The target is a Mesorhizobium protein annotated as a twin-arginine translocation pathway signal.

Target sequence: MMTRRFFGLLAAVAAAFLPSRATSQTTSAPRRLQDDIPVAAQWISSALQSSGYRVDFTPRSISEVERFFREQTKDGEPISGGLISQDVGPRLFALGCYCGEVLRKELGGHWLTDDNDPEGEINAALEVASGVTCWPMQRVMKRLRSSEEDLVAWAEGIRRG

Starting nanobody, numbered sequentially along the chain: QVQLQESGGGLVQPGGSLRLSCIASGRTSSLFLMGWFRQVPGKERTFVSGINLSDGSTYYVNSVKGRFTISRDRAKNTVYLQMNSLKPEDTAVYYCAAFGGGSFYVYWGQGTQVTVSS

The predicted pose of the binder on its target:
């Protein structure tokens, strides 16, 4: 689990989005975390492709996200001047959205989100069609801190059920 | 809350140019990215271009690289999409998008139609 202080950079800003401001889940207008997830995934895919990572939503592209973390982190921190040296929280969220969307498109399933949860970004879960549940945003946060949290091995575990 | 207002769409012939503008108002200090998505009827909204508001980095989908340029005017909280060498396949509704960085959140404008036709 990401430490409160590391993700706290996000959580400190996120405190401005207290539950009293929760977005409605009506069909006509309100923004939902589920609607934002594919948007974040598309953005980060384009950003990483601009930097030479083949993050094209294919199942194998999880290995490109793993390579991204290998090259962009050192000692559990983003490298200075790197692609996650600013906006770390939003970029980690988007990378989790990307990995989850790759698995959702490959394996089927749906996102489980709670727009009233102040930690909803971290707690967003993907239930794949086999019934396995995973937490892609939490997974990429763990991967940032440790190369032992290999994303390829994680994805293979989800695939095997 | 953030409000986004687009302008600059229209009808243009192939090879022509248009410049889209998007002004952000409201609680804009939490935004980390502004950019553009586009939507063709019957299809999902897809990313076109974005600009990081902290460091000015720009992003483009491959199909528009070299033809479209995103830029910003920090003083006006405005981003621009200069679209050159327009092709019929660029025909779409273009939506301004802004990303909030605290709890990740996407704000949308109302959309502006771009039609590239002879």
């Amino acid at each position: 689990m990401m430490t409160r202080r590391f993700f706290g950079l996000l959580a400190a800003v996120a405190a401005a989005f207290l539950p009293s401001r929760a977005t409605s889940q009506t069909t006509s207008a309100p923004r939902r975390l589920q609607d934002d997830i594919p948007v974040a995934a598309q953005w980060i895919s384009s950003a990483l492709q601009s930097s030479g990572y083949r993050v094209d939503f294919t199942p194998r592209s999880i290995s490109e996200v793993e390579r991204f973390f290998r090259e962009q982190t050192k000692d559990g921190e983003p490298i200075s001047g790197g692609l996650i040296s600013q906006d770390v929280g939003p970029r980690l969220f988007a990378l989790g959205c990307y990995c989850g969307e790759v698995l959702r498109k490959e394996l089927g399933g749906h996102w489980l989100t709670d727009d009233n949860d102040p930690e909803g970004e971290i707690n967003a879960a993907l239930e794949v069609a086999s019934g396995v549940t995973c937490w892609p945003m939490q997974r990429v946060m763990k991967r940032l801190r440790s190369s032992e949290e290999d994303l390829v091995a994680w994805a293979e575990g989800i695939r095997r059920g | 809350q953030v409000q986004l207002q687009e302008s600059g769409g229209g009808l243009v012939q192939p090879g022509g140019s248009l410049r889209l503008s998007c002004i952000a108002s409201g609680r804009t200090s939490s935004l980390f990215l502004m950019g553009w998505f586009r939507q063709v009827p019957g299809k999902e909204r897809t990313f076109v271009s974005g600009i990081n508001l902290s460091d000015g980095s720009t992003y483009y989908v491959n199909s528009v690289k070299g033809r479209f340029t995103i830029s910003r005017d920090r003083a006006k909280n405005t981003v621009y999409l200069q679209m050159n060498s327009l092709k019929p396949e660029d025909t779409a509704v273009y939506y301004c998008a802004a990303f909030g960085g605290g709890s990740f959140y996407v704000y949308w404008g109302q959309g502006t139609q771009v039609t590239v036709s002879s």

All structures and binding effects described here are computer predictions, not measurements.

The first design makes two edits in the nanobody's CDR3, S103P and Y105R, and it ranks higher than the starting sequence. S103 donates or accepts a hydrogen bond with target E121, whereas proline only grazes that residue. Y105 rests against target R31, but in the shifted pose the arginine lies lightly against target D36. Proline may stiffen the loop, and a positive charge may suit the nearby acidic residues, although these sparse contacts do not establish either idea. Both edits enter the baseline.

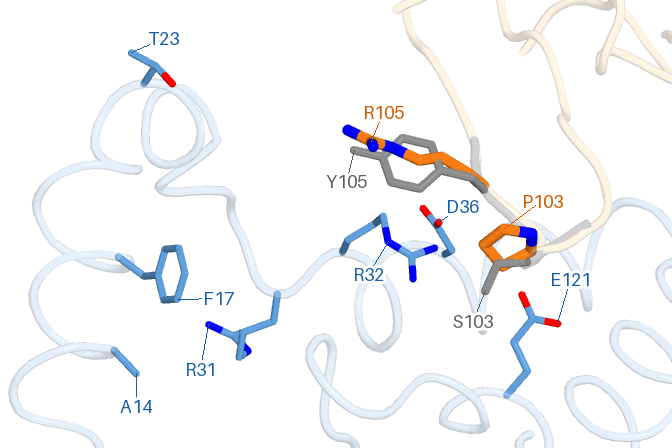
Y105R and S103P near target R31, D36 and E121, with old side chains in gray, new ones in orange and target residues in blue. These views use one predicted model apiece and draw its polar contacts as dashes; the text goes by what most predictions agree on, which may be fewer bonds.

Combining R105D and V106N in CDR3 is predicted to be strongly deleterious. In the baseline, V106 packs against target D36 and V39 and hydrogen-bonds to D36 through its backbone. The variant has no reliable pose, so its contacts cannot be read. Plausibly, an aspartate is repelled by target D36, and a polar asparagine is a poor partner for the hydrophobic V39.

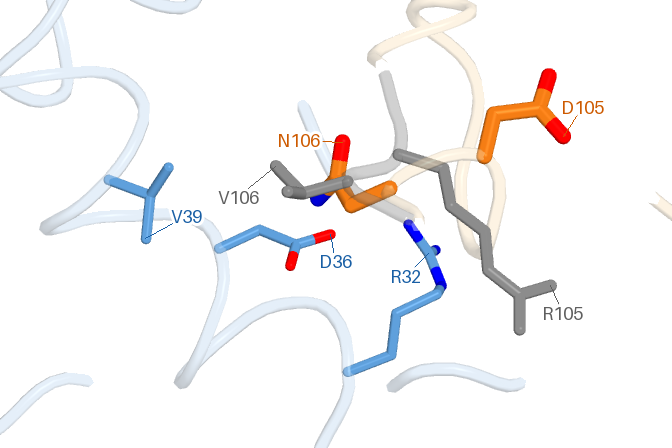
V106N and R105D, laid onto the earlier design's pose, beside target R32, D36 and V39.

With S54T and D55S in CDR2, the design ranks much lower. S54 hydrogen-bonds to Q86 in a target loop, while threonine only brushes Q86 and D87. Position 55 loses its faint contact with Q86. The pose moves, and three more hydrogen bonds disappear: N52 to target D87, Y59 to target R91, and the V106 backbone to target D36. Even chemically conservative edits can accompany changes across a whole interface.

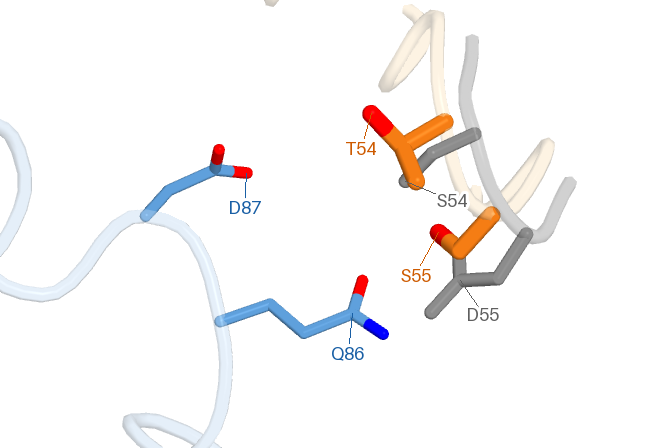
S54T and D55S next to target Q86 and D87.

The next design carries F99L and F104E in CDR3 and ranks far worse. F99 covers target V39 and W43, but the smaller leucine reaches only W43. F104 lies against target D36, A40, P90 and F93, with a backbone hydrogen bond to E121. Glutamate abandons this largely hydrophobic patch for target R31. In the altered pose, R105 gains salt bridges to target D36 and E121, which apparently cannot make up for the lost aromatic packing and hydrogen bonds.

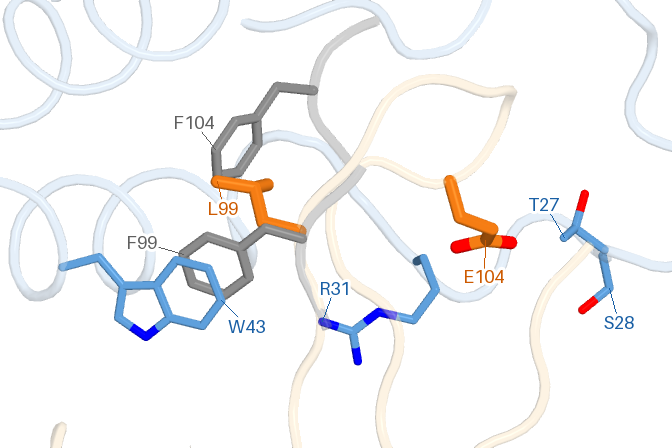
F104E and F99L with target R31 and W43, the old binder laid onto the new pose.

F32Y in CDR1, together with Y59N in CDR2, is also predicted to be very deleterious. F32 packs against target W43, D87 and P90, and after a shift in pose the tyrosine keeps only P90. Asparagine at 59 still meets target A47 but lacks the tyrosine's hydrogen bond to target R91. The extra hydroxyl at 32 may fit poorly in a snug site, though the lost ring at 59 could matter as well.

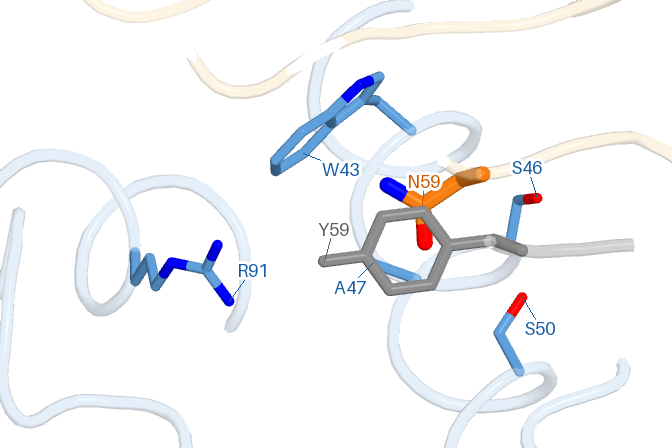
Y59N among target W43, S46, A47, S50 and R91.

Introducing T58K in CDR2 and G101S in CDR3 ranks better than the baseline. Neither threonine nor lysine at 58 makes a lasting contact with the target. G101 only skims target P90, whereas serine packs against it. A small side chain may fill space here and restrain a flexible loop, but an indirect effect of the lysine cannot be excluded. Both edits are carried forward.

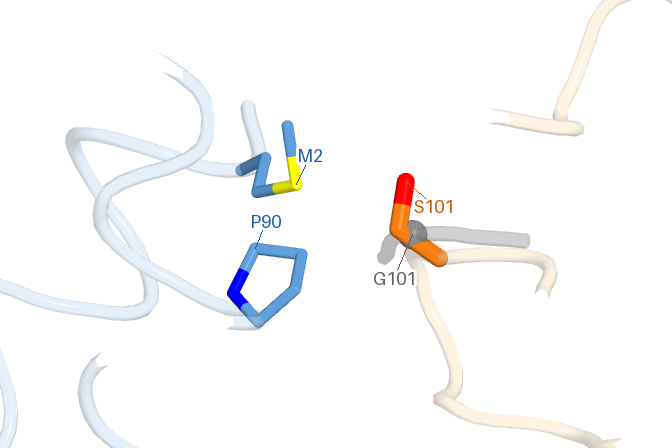
G101S beside target P90.

The pair D55E in CDR2 and P103F in CDR3 ranks lower. The longer glutamate exchanges packing on target Q86 for a salt bridge to target R91, and phenylalanine packs against target E121, which proline hardly reaches. Elsewhere, S54 loses its hydrogen bond to target Q86, S101 leaves target P90, and F104 leaves target D36. The new contacts seem to cost more in their surroundings than they return.

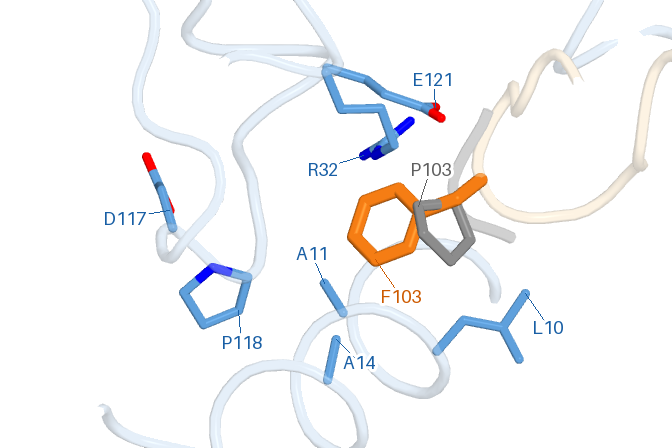
P103F near target R32, D117, P118 and E121.

A design with F32D and Y59F ranks far below the baseline. No dependable pose emerges, so any explanation rests on the old contacts. Aspartate would replace a ring lying on target W43 and P90 with a negative charge close to target D87. Phenylalanine at 59 keeps the ring but lacks the hydroxyl that can bond to target R91. The first edit is chemically harsher, but their effects are not separated.

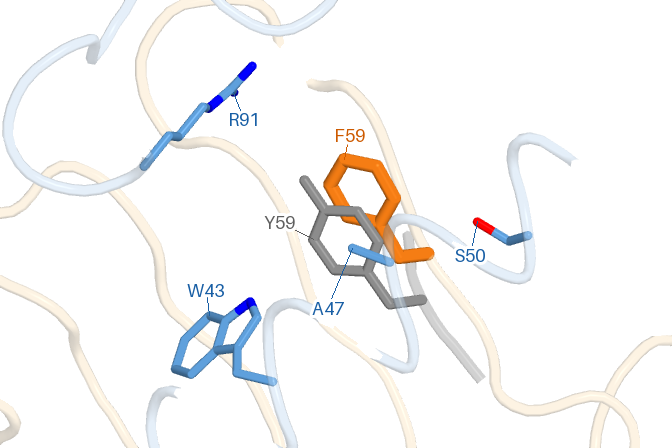
Y59F with target W43, A47, S50 and R91.

When D55E is paired with R105Y, the predicted effect is strongly deleterious. E55 again forms a salt bridge with target R91. Tyrosine at 105 has only glancing contacts with target R32, D36, P90 and F93, and it removes the positive charge near D36. The pose shifts, breaking the hydrogen bonds from Y59 to target R91 and from the F104 backbone to target E121. D55E fares less badly alongside P103F, which casts suspicion on the loss of arginine.

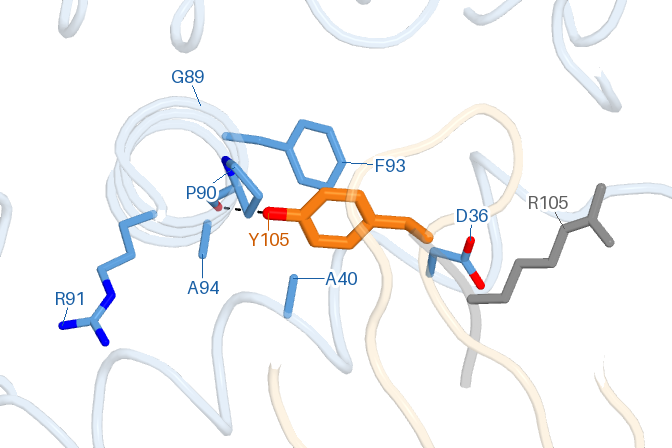
R105Y near target D36, P90 and F93.

F32Y and R105Y together rank much worse. This variant cannot be placed on the target with confidence. It alters both the ring that packs on target W43, D87 and P90 and the charge beside target D36. Each edit has already appeared in a poorly ranked design, consistent with a preference for phenylalanine at 32 and arginine at 105.

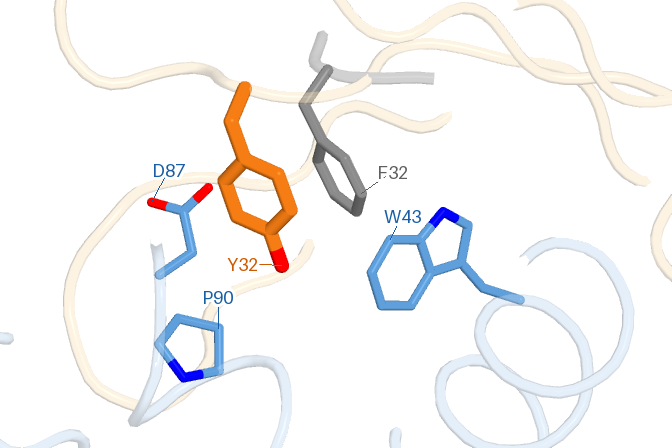
F32Y beside target W43, D87 and P90.

Enlarging two aromatic residues with F32Y and F99W gives a far lower rank. Tryptophan retains the contacts of F99 with target V39 and W43, while Y32 keeps target D87 and P90 but loses W43. As the pose moves, the hydrogen bonds of N52 and Y59 are lost, as is the packing of S101 on target P90. There may be little spare room around target W43.

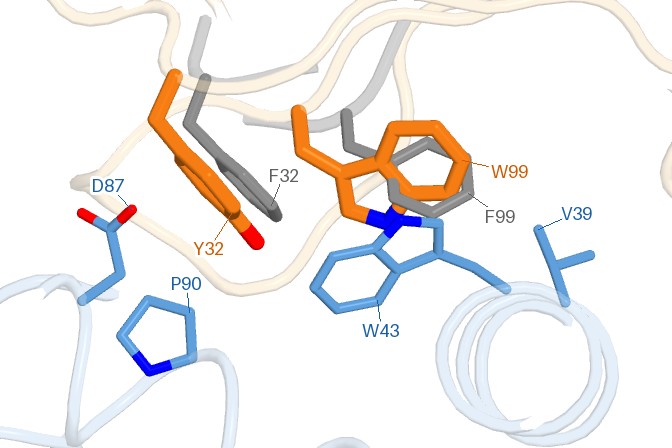
F32Y and F99W around target V39, W43, D87 and P90.

The CDR3 edits F99V and P103H are predicted to be highly deleterious. Valine loses target V39 and scarcely reaches W43, and histidine makes only weak contact with target P90 and E121. In the new pose, framework F37 meets target W43, but F32 leaves it, and N52 and S54 lose their hydrogen bonds to target D87 and Q86. Smaller and larger residues at 99 both occur in poor designs, suggesting that phenylalanine is about the right size.

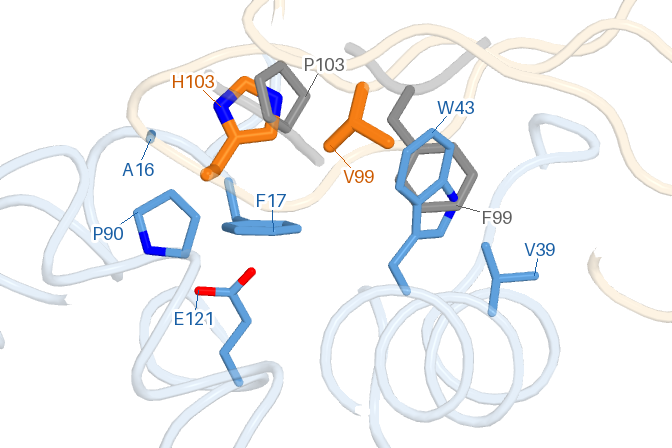
P103H and F99V with target V39, W43, P90 and E121.

With P103Y and V106F, the design ranks far worse. Tyrosine, like proline, makes little contact with target E121. F106 keeps the valine's contacts and extends to target A40 and W43. The pose changes, and R105 gains a salt bridge to target D36, but F32 loses target W43, and the hydrogen bonds from R45 to target Q42 and N52 to target D87 break. The bulky ring at 106 may displace residues that already fit well.

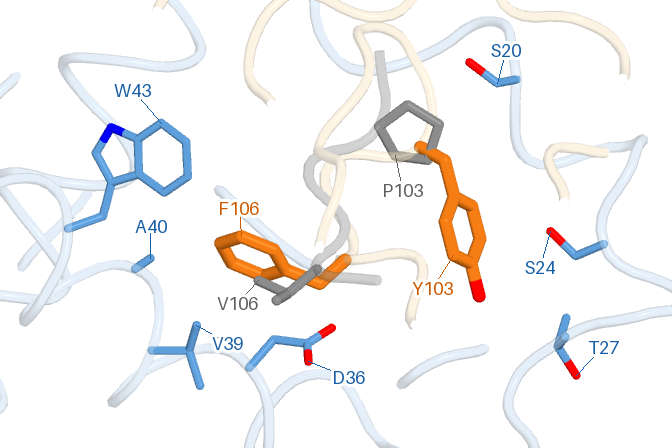
V106F and P103Y, with target D36, V39, A40 and W43.

N52S in CDR2, combined with V106P in CDR3, is predicted to be beneficial. Serine gives up the hydrogen bond from N52 to target D87. Proline has no backbone NH to donate to target D36, so it simply packs there, and the contact with target V39 goes too. Y59 loses its bond to target R91, S101 leaves target P90, and F104 leaves target D36. In return, R45, F47 and Y59 gain packing on target R31, Q42 and S46, respectively.

These exchanges do not clearly explain the gain, though proline may hold CDR3 in a useful shape. They do show that several hydrogen bonds lost in earlier designs are dispensable here. Both edits join the baseline.

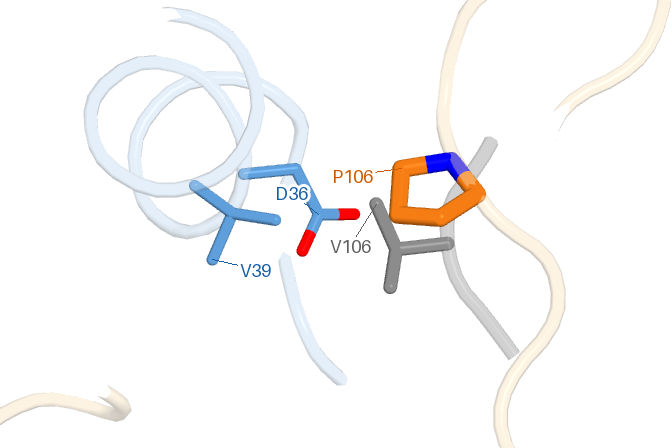
V106P against target D36 and V39.

Adding G100R in CDR3 while reverting with P106V is predicted to be roughly neutral. G100 grazes target P90, and arginine finds no stable partner. Valine regains target V39 and the backbone hydrogen bond to D36. The pose shifts, restoring the contacts of Y59 with target R91, S101 with P90 and F104 with D36. R45 moves away from the like-charged target R31, and Y59 leaves target S46. The two arrangements appear comparably good, and the baseline is unchanged.

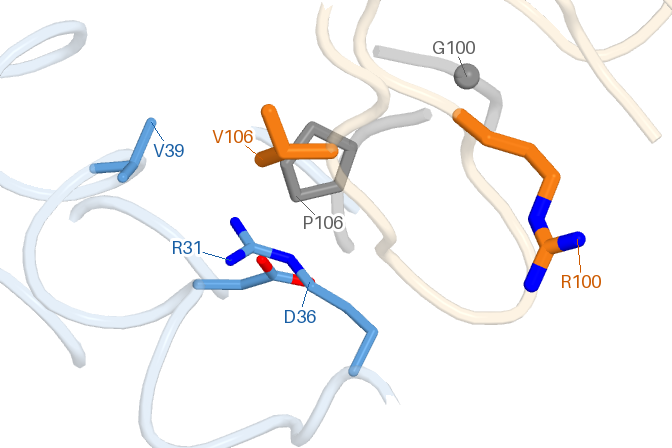
P106V and G100R with target R31, D36 and V39.

The design with F104H and R105F ranks much lower. In the current baseline, F104 packs on target G89, P90, F93 and E121. R105, once only lightly engaged, now forms salt bridges with target D36 and D115 and hydrogen bonds to the backbone of target R31 and R32. Histidine at 104 holds no steady contact, and phenylalanine at 105 merely brushes target R31 and D36. The pose shifts, and framework Y60 and W108 lose hydrogen bonds to target S46 and D36. Removing a hydrophobic anchor and a charged one together probably accounts for the drop.

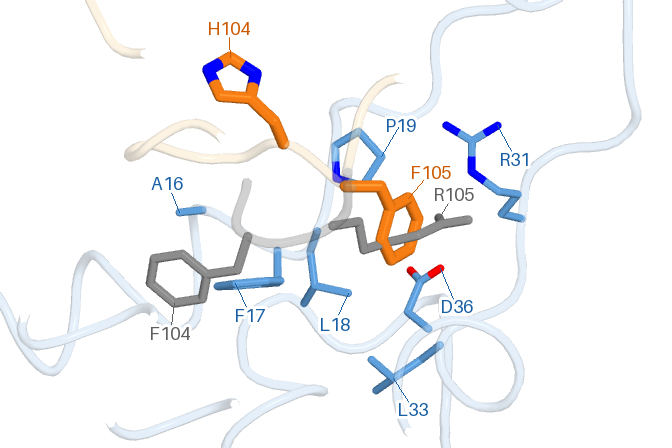
R105F and F104H near target R31, L33 and D36, the old binder laid onto the new pose.

The best design overall carries N52S, T58K, G101S, S103P, Y105R and V106P. It ranks far higher than the starting nanobody, and its interface is predicted with confidence.

Final sequence: QVQLQESGGGLVQPGGSLRLSCIASGRTSSLFLMGWFRQVPGKERTFVSGISLSDGSKYYVNSVKGRFTISRDRAKNTVYLQMNSLKPEDTAVYYCAAFGSGPFRPYWGQGTQVTVSS

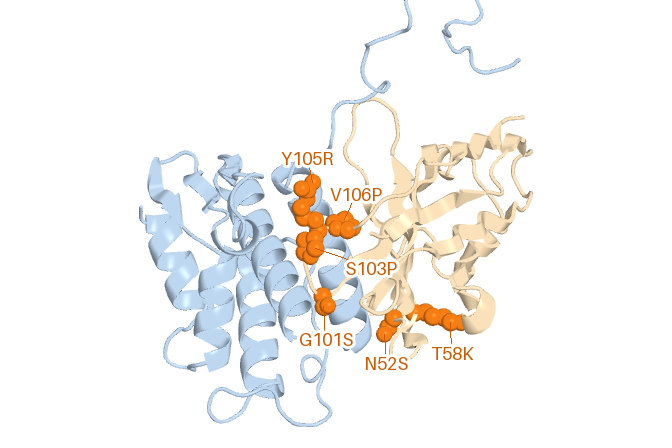
The final complex, with the target in pale blue, the binder in pale orange and the side chains that differ from the start as orange spheres.

For this target, the predictions favor hydrophobic cover of the helical residues V39, W43, P90 and F93. Phenylalanines at binder positions 32, 99 and 104 supply much of it, supported by L33 and framework F37, F47 and W108. They also favor arginine at 105, facing target D36 and D115, and tyrosine at 59 against target S46 and A47. Compact residues suit the rest of CDR3, with proline at 103 and proline or valine at 106.

The predictions argue against resizing the three phenylalanines or making them polar, removing the charge at 105, putting bulky rings at 103 or 106, and changing S54 and D55. Because every design pairs two edits, these preferences are inferences from recurring patterns. An added salt bridge or contact is not expected to help if it unseats the aromatic packing.